# Design review: a 78-residue minibinder against a *Porphyromonas* acyltransferase

The target is an acyltransferase from *Porphyromonas*; the sequence may be one domain of it.

Target sequence: MKCYFDDLCVKEMLVEEDVTISYGVYFASHGTHQTHHKITIRKGAYIGTRATIIATEDIEIGENAIVGAMTLVNCSIPPNSTAVGVPCRIIKHKNDDTE

Starting binder: SMSPREQELAKDLKELGKKEGPSAAHAYAIAVAKSPKEMRALIAAMKEMLAEASGEEAEQIKDVIPDLQGRLKILEAS

Predicted starting complex, target first:
């Protein structure tokens, strides 16, 4: 199994500027043997405490996206979006007409 | 004492937490709090939710509060 602590998993992760990764966040690249997926975290994204990012395919966490605490991320998150829950879903905030 | 905006944010956080769970309440607080006062109001709302919660929901809220308190310290330092 390949996971966040594998040197190959680390090499397949891009983290842009102003990203916050909170305590206890876990990254795993789940795939077939010898296959790793890329995890890209775009500028300004916030990943909440104890969220889990499981890349069963290439995953992008979009610019300024917010991943709620304890969220299971198993797909890409659009920019300026909020993902919460297990499994994750996109939610909208009150008074947020465009996002 | 809370301003009208702080009262509205706290109310909205609790409503969202009831509908979507503590992960959503956490994400809301991160998205909307721009000052220490706003974050303090949101943390107080989380504590009110904890007082009424049980089981897994209570445990999740217990995990969220320290994260928001850490964010509050960052806001206070800026």
């Amino acid at each position: 199994m390949k996971c966040y602590f594998d040197d190959l998993c680390v090499k397949e992760m891009l983290v842009e500027e102003d990203v916050t990764i909170s305590y206890g966040v876990y990254f795993a690249s789940h795939g077939t043997h010898q296959t790793h997926h890329k995890i890209t975290i775009r500028k300004g994204a916030y990943i909440g405490t104890r969220a889990t990012i499981i890349a069963t395919e290439d995953i992008e966490i979009g610019e300024n996206a917010i991943v709620g605490a304890m969220t299971l991320v198993n797909c890409s998150i659009p920019p300026n979006s909020t993902a919460v829950g297990v499994p994750c879903r996109i939610i909208k905030h009150k008074n947020d007409d465009t996002e | 004492s809370m301003s009208p905006r702080e009262q509205e944010l706290a109310k909205d956080l609790k409503e969202l937490g009831k509908k979507e769970g503590p992960s959503a309440a956490h994400a809301y607080a991160i998205a909307v709090a721009k000052s220490p006062k706003e974050m303090r109001a949101l943390i107080a709302a989380m504590k009110e939710m904890l007082a009424e919660a049980s089981g897994e929901e209570a445990e999740q809220i217990k995990d969220v509060i320290p994260d928001l308190q850490g964010r509050l310290k960052i806001l206070e330092a800026s």

The structures are predicted, and every verdict on binding was computed from their interfaces; nothing here was measured.

1. The first mutant carried glutamine in place of Glu8, on helix 1, and glutamine in place of Asp67, on helix 4. Predicted affinity was about the same, so the current lead stayed as it was. Glu8 had only grazed the target's Lys94, and Gln8 held no lasting contact. Asp67 had hydrogen-bonded to the target's Tyr46 and touched Thr49; Gln67 kept only Thr49. Binder His26 gained a hydrogen bond to Tyr46, which may have offset that loss.

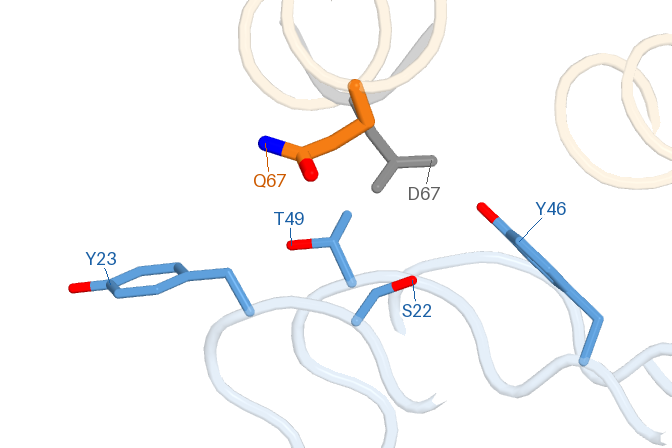
Glutamine in place of Asp67, near the target's Ser22, Tyr23, Tyr46 and Thr49 (old side chain gray, new one orange, target residues blue). Here and below, any dashes link polar atoms that lie close in one sampled model; the text goes by what most predictions agree on, which may be fewer bonds.

2. The next mutant had tyrosine in place of Glu8 and isoleucine in place of Asp67. It was predicted to bind worse, and neither substitution was kept. Neither new side chain was placed reliably, so the contacts say little. Isoleucine cannot form the side-chain hydrogen bond that Asp67 made to the target's Tyr46, a likely handicap, though Tyr8 may have contributed.

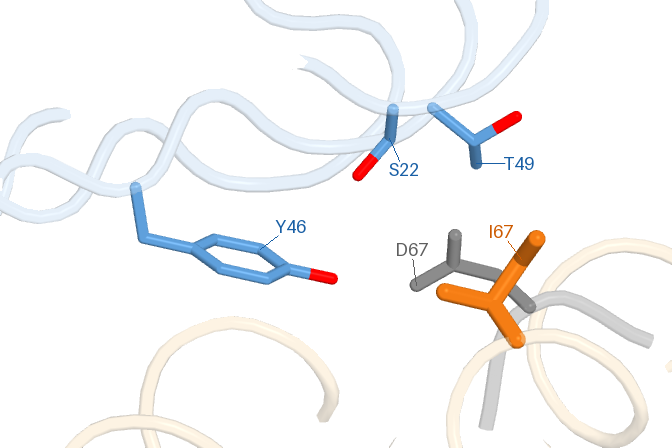
Isoleucine in place of Asp67, near the target's Ser22, Tyr46 and Thr49.

3. Here glutamate stood in place of Asp12, on helix 1, and also in place of Asp63, on helix 4. The predicted effect was positive, and both substitutions entered the current lead. Glu63 kept the salt bridge to the target's Arg50 and added side-chain packing against it, plausibly because glutamate is longer. Glu12, by contrast, only grazed Lys94, where Asp12 had formed a salt bridge. The pair was not separated.

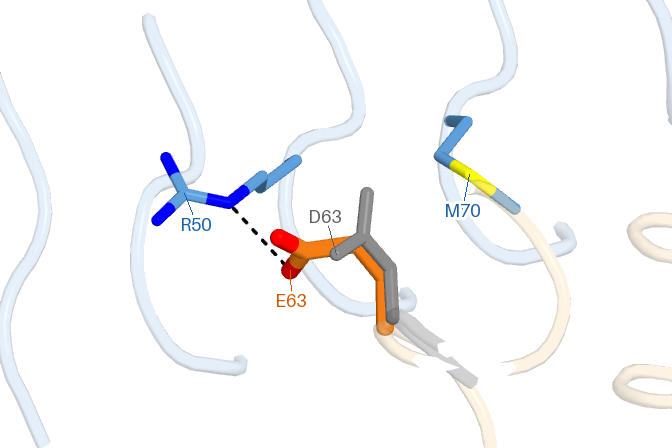
Glutamate in place of Asp63, near the target's Arg50 and Met70.

4. This mutant combined glutamate in place of His26, on helix 2, with glutamate in place of Ile74, on helix 4. It was predicted to bind much more weakly, and the current lead was retained. His26 had rested on the target's Gly68 and Ala69 and hydrogen-bonded to the Ala69 backbone; Glu26 had no dependable placement. Ile74 had no lasting contact to lose, and Glu74 was not reliably placed either. The contacts leave the cause open.

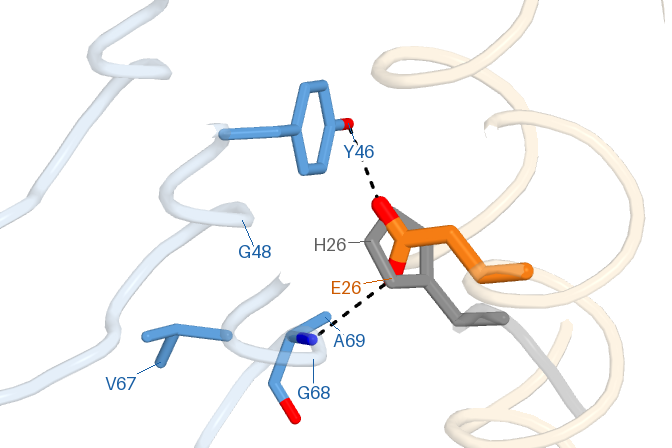
Glutamate in place of His26, near the target's Tyr46, Gly48, Val67, Gly68 and Ala69.

5. Methionine in place of Leu16, on helix 1, was paired with lysine in place of Ala31, on helix 2. Predicted affinity increased greatly, and both became part of the current lead. Leu16 and Ala31 had made only marginal contacts. Met16 now packed against the target's His93, while Lys31 lay against Ile66 and His93 and formed a salt bridge with Asp96. That new pairing of opposite charges probably helped, but the two substitutions were tested only together.

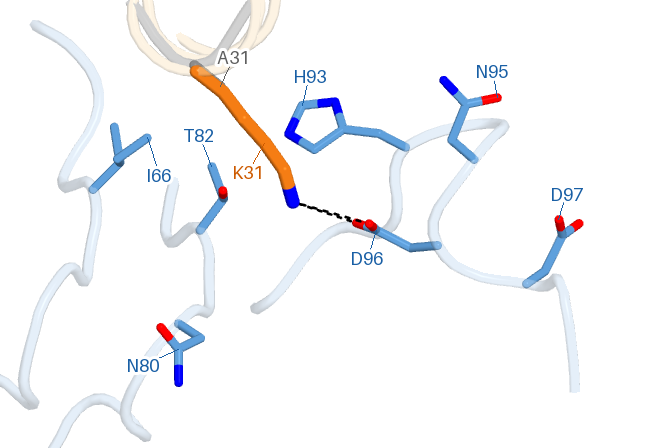
Lysine in place of Ala31, near the target's Ile66, Asn80, Thr82, His93, Asn95, Asp96 and Asp97.

6. On helix 2, aspartate in place of Ser23 came with valine in place of Ile30. The mutant was predicted to bind far worse, and the current lead did not change. Ser23 had hydrogen-bonded to the target's Ala69 backbone and to Thr71. Asp23 gave up both, bonding instead to the Gly85 backbone and sitting against Val84, where a charged group is probably less at home. Val30 still touched Tyr46 and Ile66, and binder Arg71 newly met Tyr46.

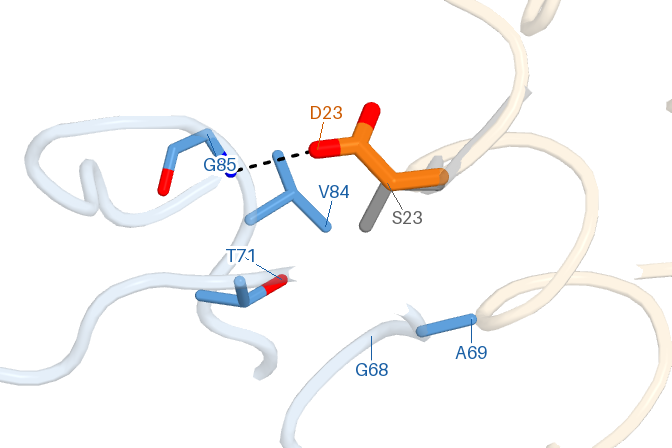
Aspartate in place of Ser23, near the target's Gly68, Ala69, Thr71, Val84 and Gly85.

7. Threonine in place of His26 was joined by histidine in place of Asp67. The predicted effect was strongly negative, so neither was carried forward. In the current lead, His26 hydrogen-bonded to the target's Ala69 backbone, and Asp67 to Ser22 and Tyr46. Neither replacement could be placed with confidence. Threonine is smaller than histidine and may fill the site less well, but the two effects cannot be divided.

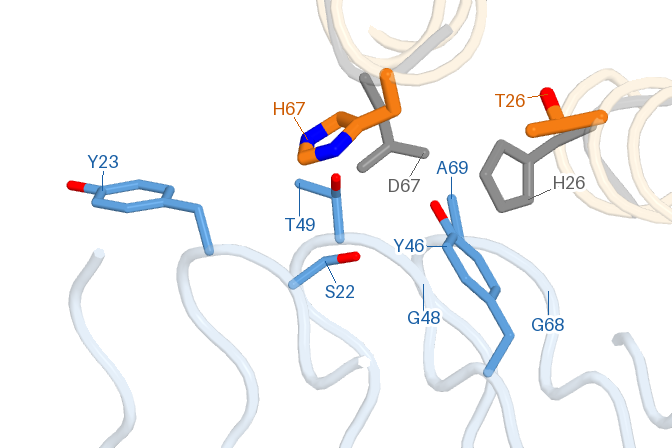
Threonine in place of His26 and histidine in place of Asp67, near the target's Ser22, Tyr23, Tyr46, Gly48, Thr49, Gly68 and Ala69.

8. Two helix 2 substitutions followed: alanine in place of Tyr28 and leucine in place of Ile30. This mutant was predicted to bind more weakly, and the current lead stood. Tyr28 had packed against the target's His93, whereas the much smaller Ala28 scarcely reached it, a probable reason for the decline. Leu30 kept Ile30's contacts with Tyr46 and Ile66, and binder Glu63 gained one with Met70.

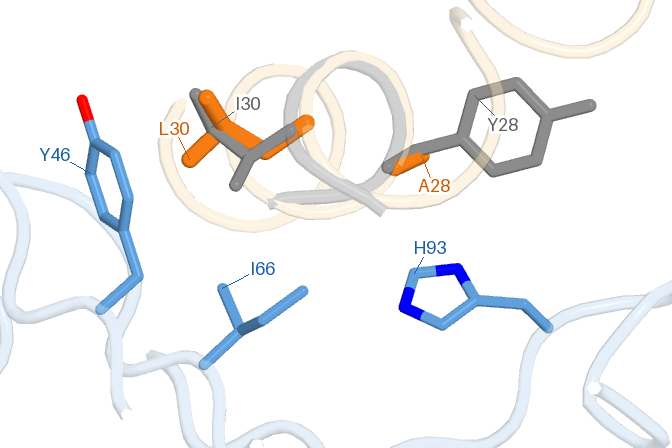
Alanine in place of Tyr28 and leucine in place of Ile30, near the target's Tyr46, Ile66 and His93.

9. Tryptophan in place of His26 was tested with leucine in place of Ile30. Predicted affinity decreased sharply, and the current lead was left alone. Trp26 actually touched more of the target, namely Tyr46, Gly48, Ile66, Gly68 and Ala69, but lost the hydrogen bond to the Ala69 backbone. Nearby, binder Asp67 lost its hydrogen bonds to Ser22 and Tyr46, and Ala24 its contact with Val84. The bulk of tryptophan may have disturbed these neighbors.

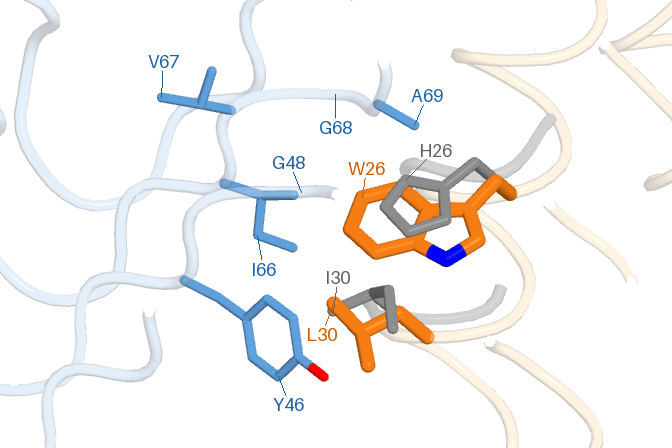
Tryptophan in place of His26 and leucine in place of Ile30, near the target's Tyr46, Gly48, Ile66, Val67, Gly68 and Ala69.

10. This mutant had tryptophan in place of Ile30 and aspartate in place of Glu63. It was predicted to be much worse at binding, and both changes were dropped. Trp30 met the same target residues as Ile30, Tyr46 and Ile66, so contact identity does not explain the result; its greater size may have fitted poorly. Asp63 kept the salt bridge to Arg50 but not the packing, and binder Asp67 lost its contact with Thr49.

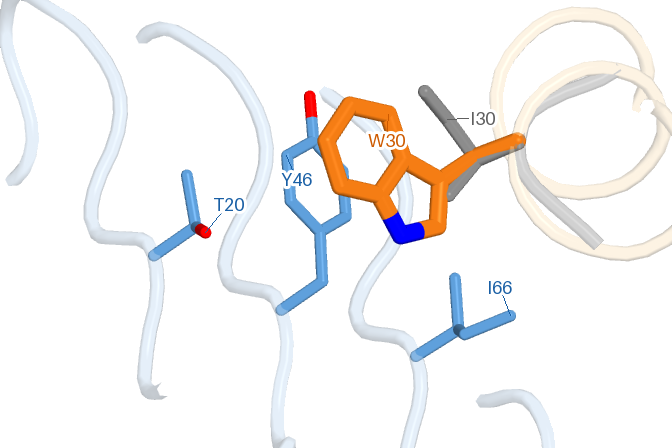
Tryptophan in place of Ile30, near the target's Thr20, Tyr46 and Ile66.

11. Phenylalanine in place of His26 was combined with leucine in place of Gln60, on helix 4. The computed ranking barely moved, and the current lead was kept. Phe26 added contacts with the target's Tyr46 and Gly48 but could not hydrogen-bond through its side chain to the Ala69 backbone, so gain and loss may have balanced. Leu60 still packed on Met70, as Gln60 had.

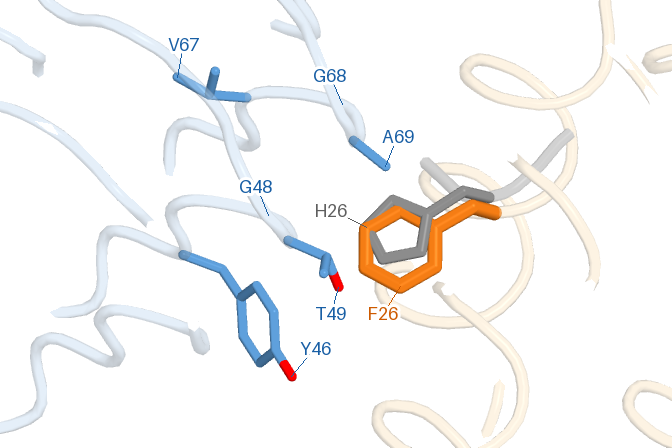
Phenylalanine in place of His26, near the target's Tyr46, Gly48, Thr49, Val67, Gly68 and Ala69.

12. Glutamate in place of His26 returned, this time with methionine in place of Val64, on helix 4. The mutant was predicted to bind better, and both substitutions joined the current lead. Glu26 now hydrogen-bonded to the target's Tyr46 and to the Ala69 backbone. Met64 packed on Ala69 and Met70, which Val64 had only brushed, probably because methionine is longer. Glu26 had failed in trial 4 with a different partner and an earlier lead, so its benefit may depend on context.

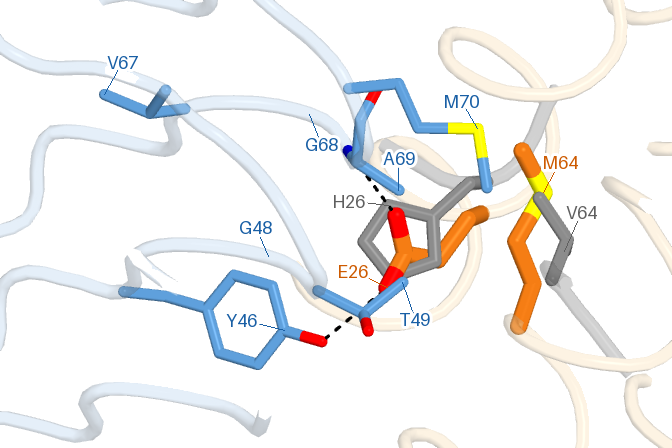
Glutamate in place of His26 and methionine in place of Val64, near the target's Tyr46, Gly48, Thr49, Val67, Gly68, Ala69 and Met70.

13. On helix 4, arginine in place of Gln60 accompanied lysine in place of Glu63. The predicted effect was negative, and the current lead remained. Arg60 still packed on the target's Met70, and Lys63 still touched Arg50 and Met70. But Lys63 replaced a salt bridge with two positive charges close together, and that repulsion is a likely cause.

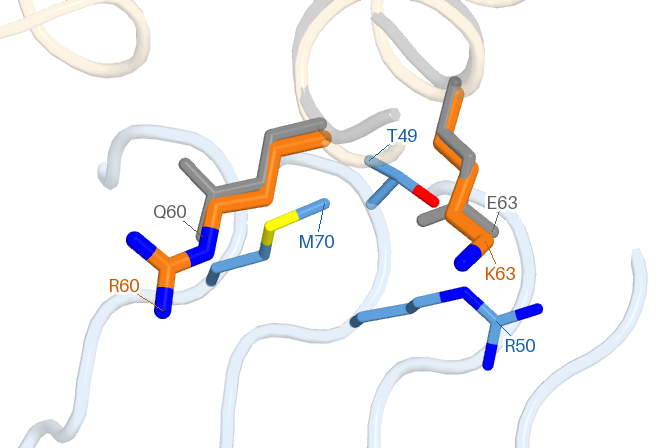
Lysine in place of Glu63 and arginine in place of Gln60, near the target's Thr49, Arg50 and Met70.

14. Aspartate took the place of Glu20, on helix 1, and of Glu26, on helix 2. This shortened pair was predicted to impair binding, and neither was adopted. Asp20 kept the salt bridge to the target's Arg89. Asp26 kept its hydrogen bond to the Ala69 backbone but lost Tyr46 altogether, perhaps because aspartate is one carbon shorter.

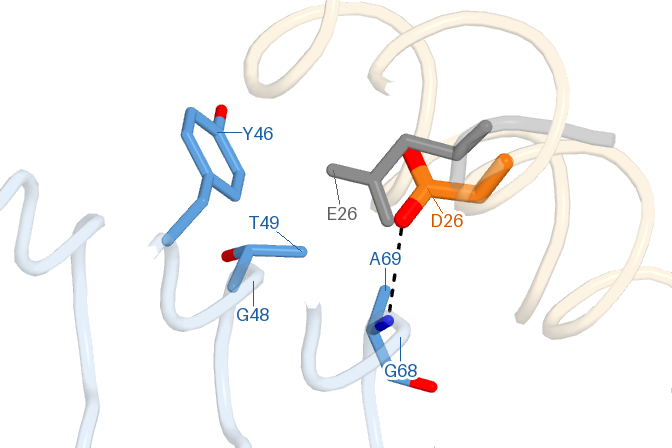
Aspartate in place of Glu26, near the target's Tyr46, Gly48, Thr49, Gly68 and Ala69.

15. Valine in place of Ala27, on helix 2, was paired with methionine in place of Glu63. Predicted binding was far weaker, and the current lead held. Ala27 had only grazed the target's Ile66, Gly68 and Thr82, while Glu63 had bridged to Arg50. Neither new side chain had a trustworthy position. Methionine has no charge to offer Arg50, which may explain part of the loss.

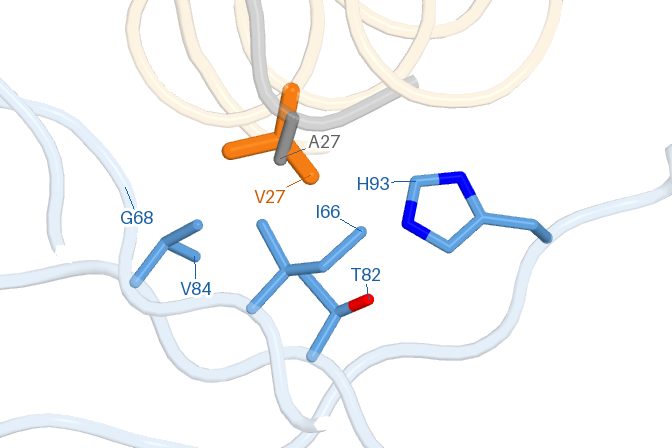
Valine in place of Ala27, near the target's Ile66, Gly68, Thr82, Val84 and His93.

16. Lysine in place of Glu12 was tried with isoleucine in place of Glu63. The mutant was predicted to bind worse, so both were discarded. Glu12 had by now formed a salt bridge with the target's Lys94; Lys12 made no lasting contact. Ile63 touched Thr49, Arg50 and Met70 without any salt bridge. Losing two opposite-charge pairings is the likeliest explanation.

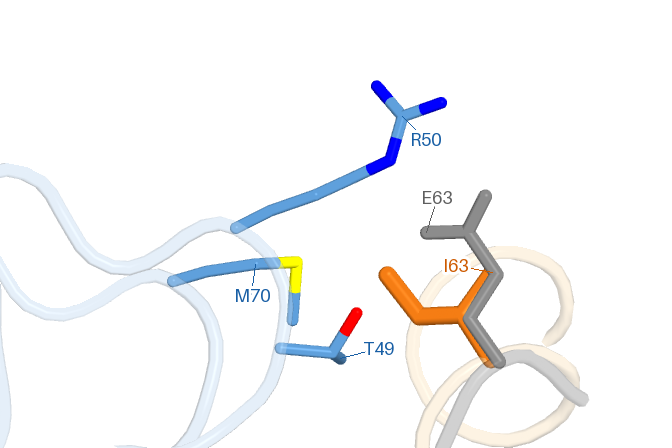
Isoleucine in place of Glu63, near the target's Thr49, Arg50 and Met70.

17. Asparagine in place of Ser23 came with phenylalanine in place of Tyr28. Predicted affinity fell by a large margin, and the current lead was unchanged. Yet Asn23 kept the hydrogen bond to the target's Ala69 backbone, and Phe28 still packed on His93. Binder Glu26 lost its packing on Tyr46, but the contacts do not account for so large a drop.

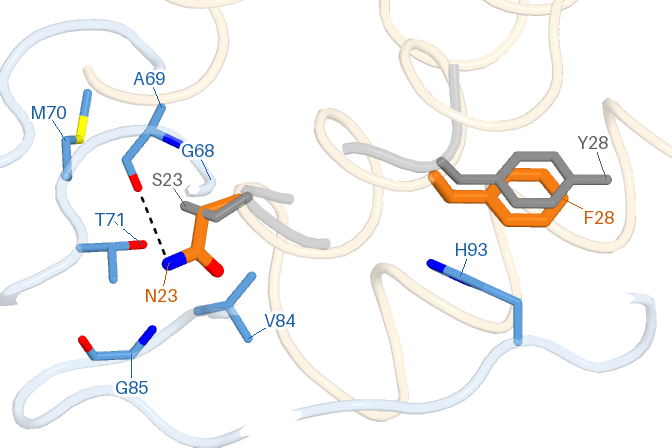
Asparagine in place of Ser23 and phenylalanine in place of Tyr28, near the target's Gly68, Ala69, Met70, Thr71, Val84, Gly85 and His93.

18. The last mutant put histidine in place of Glu26 and valine in place of Ile30. It was predicted to bind less tightly, and the current lead was not replaced. His26 kept the hydrogen bond to the target's Ala69 backbone but lost the one to Tyr46, which may have mattered. Val30 touched the same residues as Ile30, Tyr46 and Ile66, with a smaller side chain.

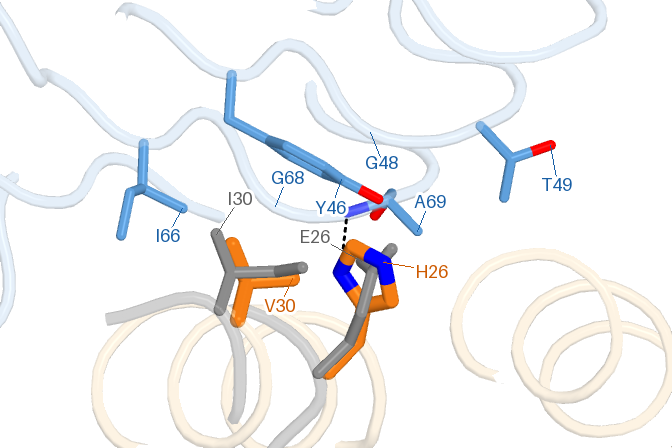
Histidine in place of Glu26 and valine in place of Ile30, near the target's Tyr46, Gly48, Thr49, Ile66, Gly68 and Ala69.

The best design overall was the mutant from trial 12, predicted to bind far better than the starting binder. It combines Glu12, Met16, Glu26, Lys31, Glu63 and Met64.

Final design: SMSPREQELAKELKEMGKKEGPSAAEAYAIKVAKSPKEMRALIAAMKEMLAEASGEEAEQIKEMIPDLQGRLKILEAS

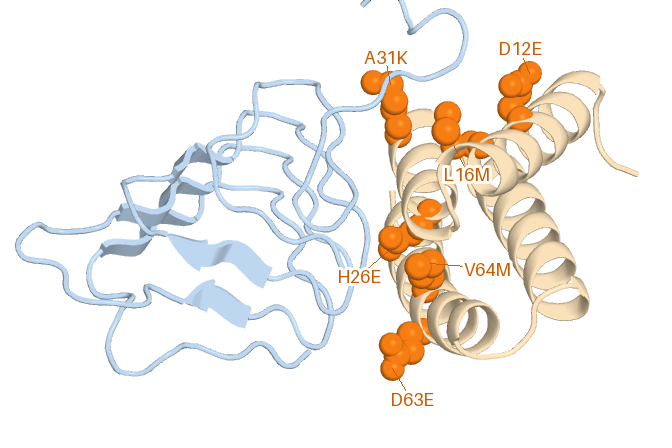
The whole final complex, target pale blue and binder pale orange, with side chains that differ from the start as orange spheres.

For this target, the predictions favor charges that answer its own. Glutamate at binder position 63 suits Arg50: lysine, methionine and isoleucine there all came with losses, as did a return to aspartate, though always beside a second substitution. Glutamate at 12 faces Lys94, and lysine at 31 faces Asp96. Position 26 wants a side chain that can hydrogen-bond to the Ala69 backbone and preferably to Tyr46; glutamate did both in the final design, but its success depended on context. Aspartate at 67 is a sound default beside Tyr46 and Thr49, with glutamine roughly neutral in one pairing.

Around these polar contacts, the predictions favor fitted nonpolar packing: methionine at 16 against His93, methionine at 64 against Ala69 and Met70, and isoleucine at 30 against Tyr46 and Ile66. Serine at 23 and tyrosine at 28 are best left alone, since every mutant changing them fared worse, although none isolated either position. What to avoid is positive charge facing Arg50 or Lys94, and tryptophan at 26 or 30, where extra bulk brought no predicted benefit.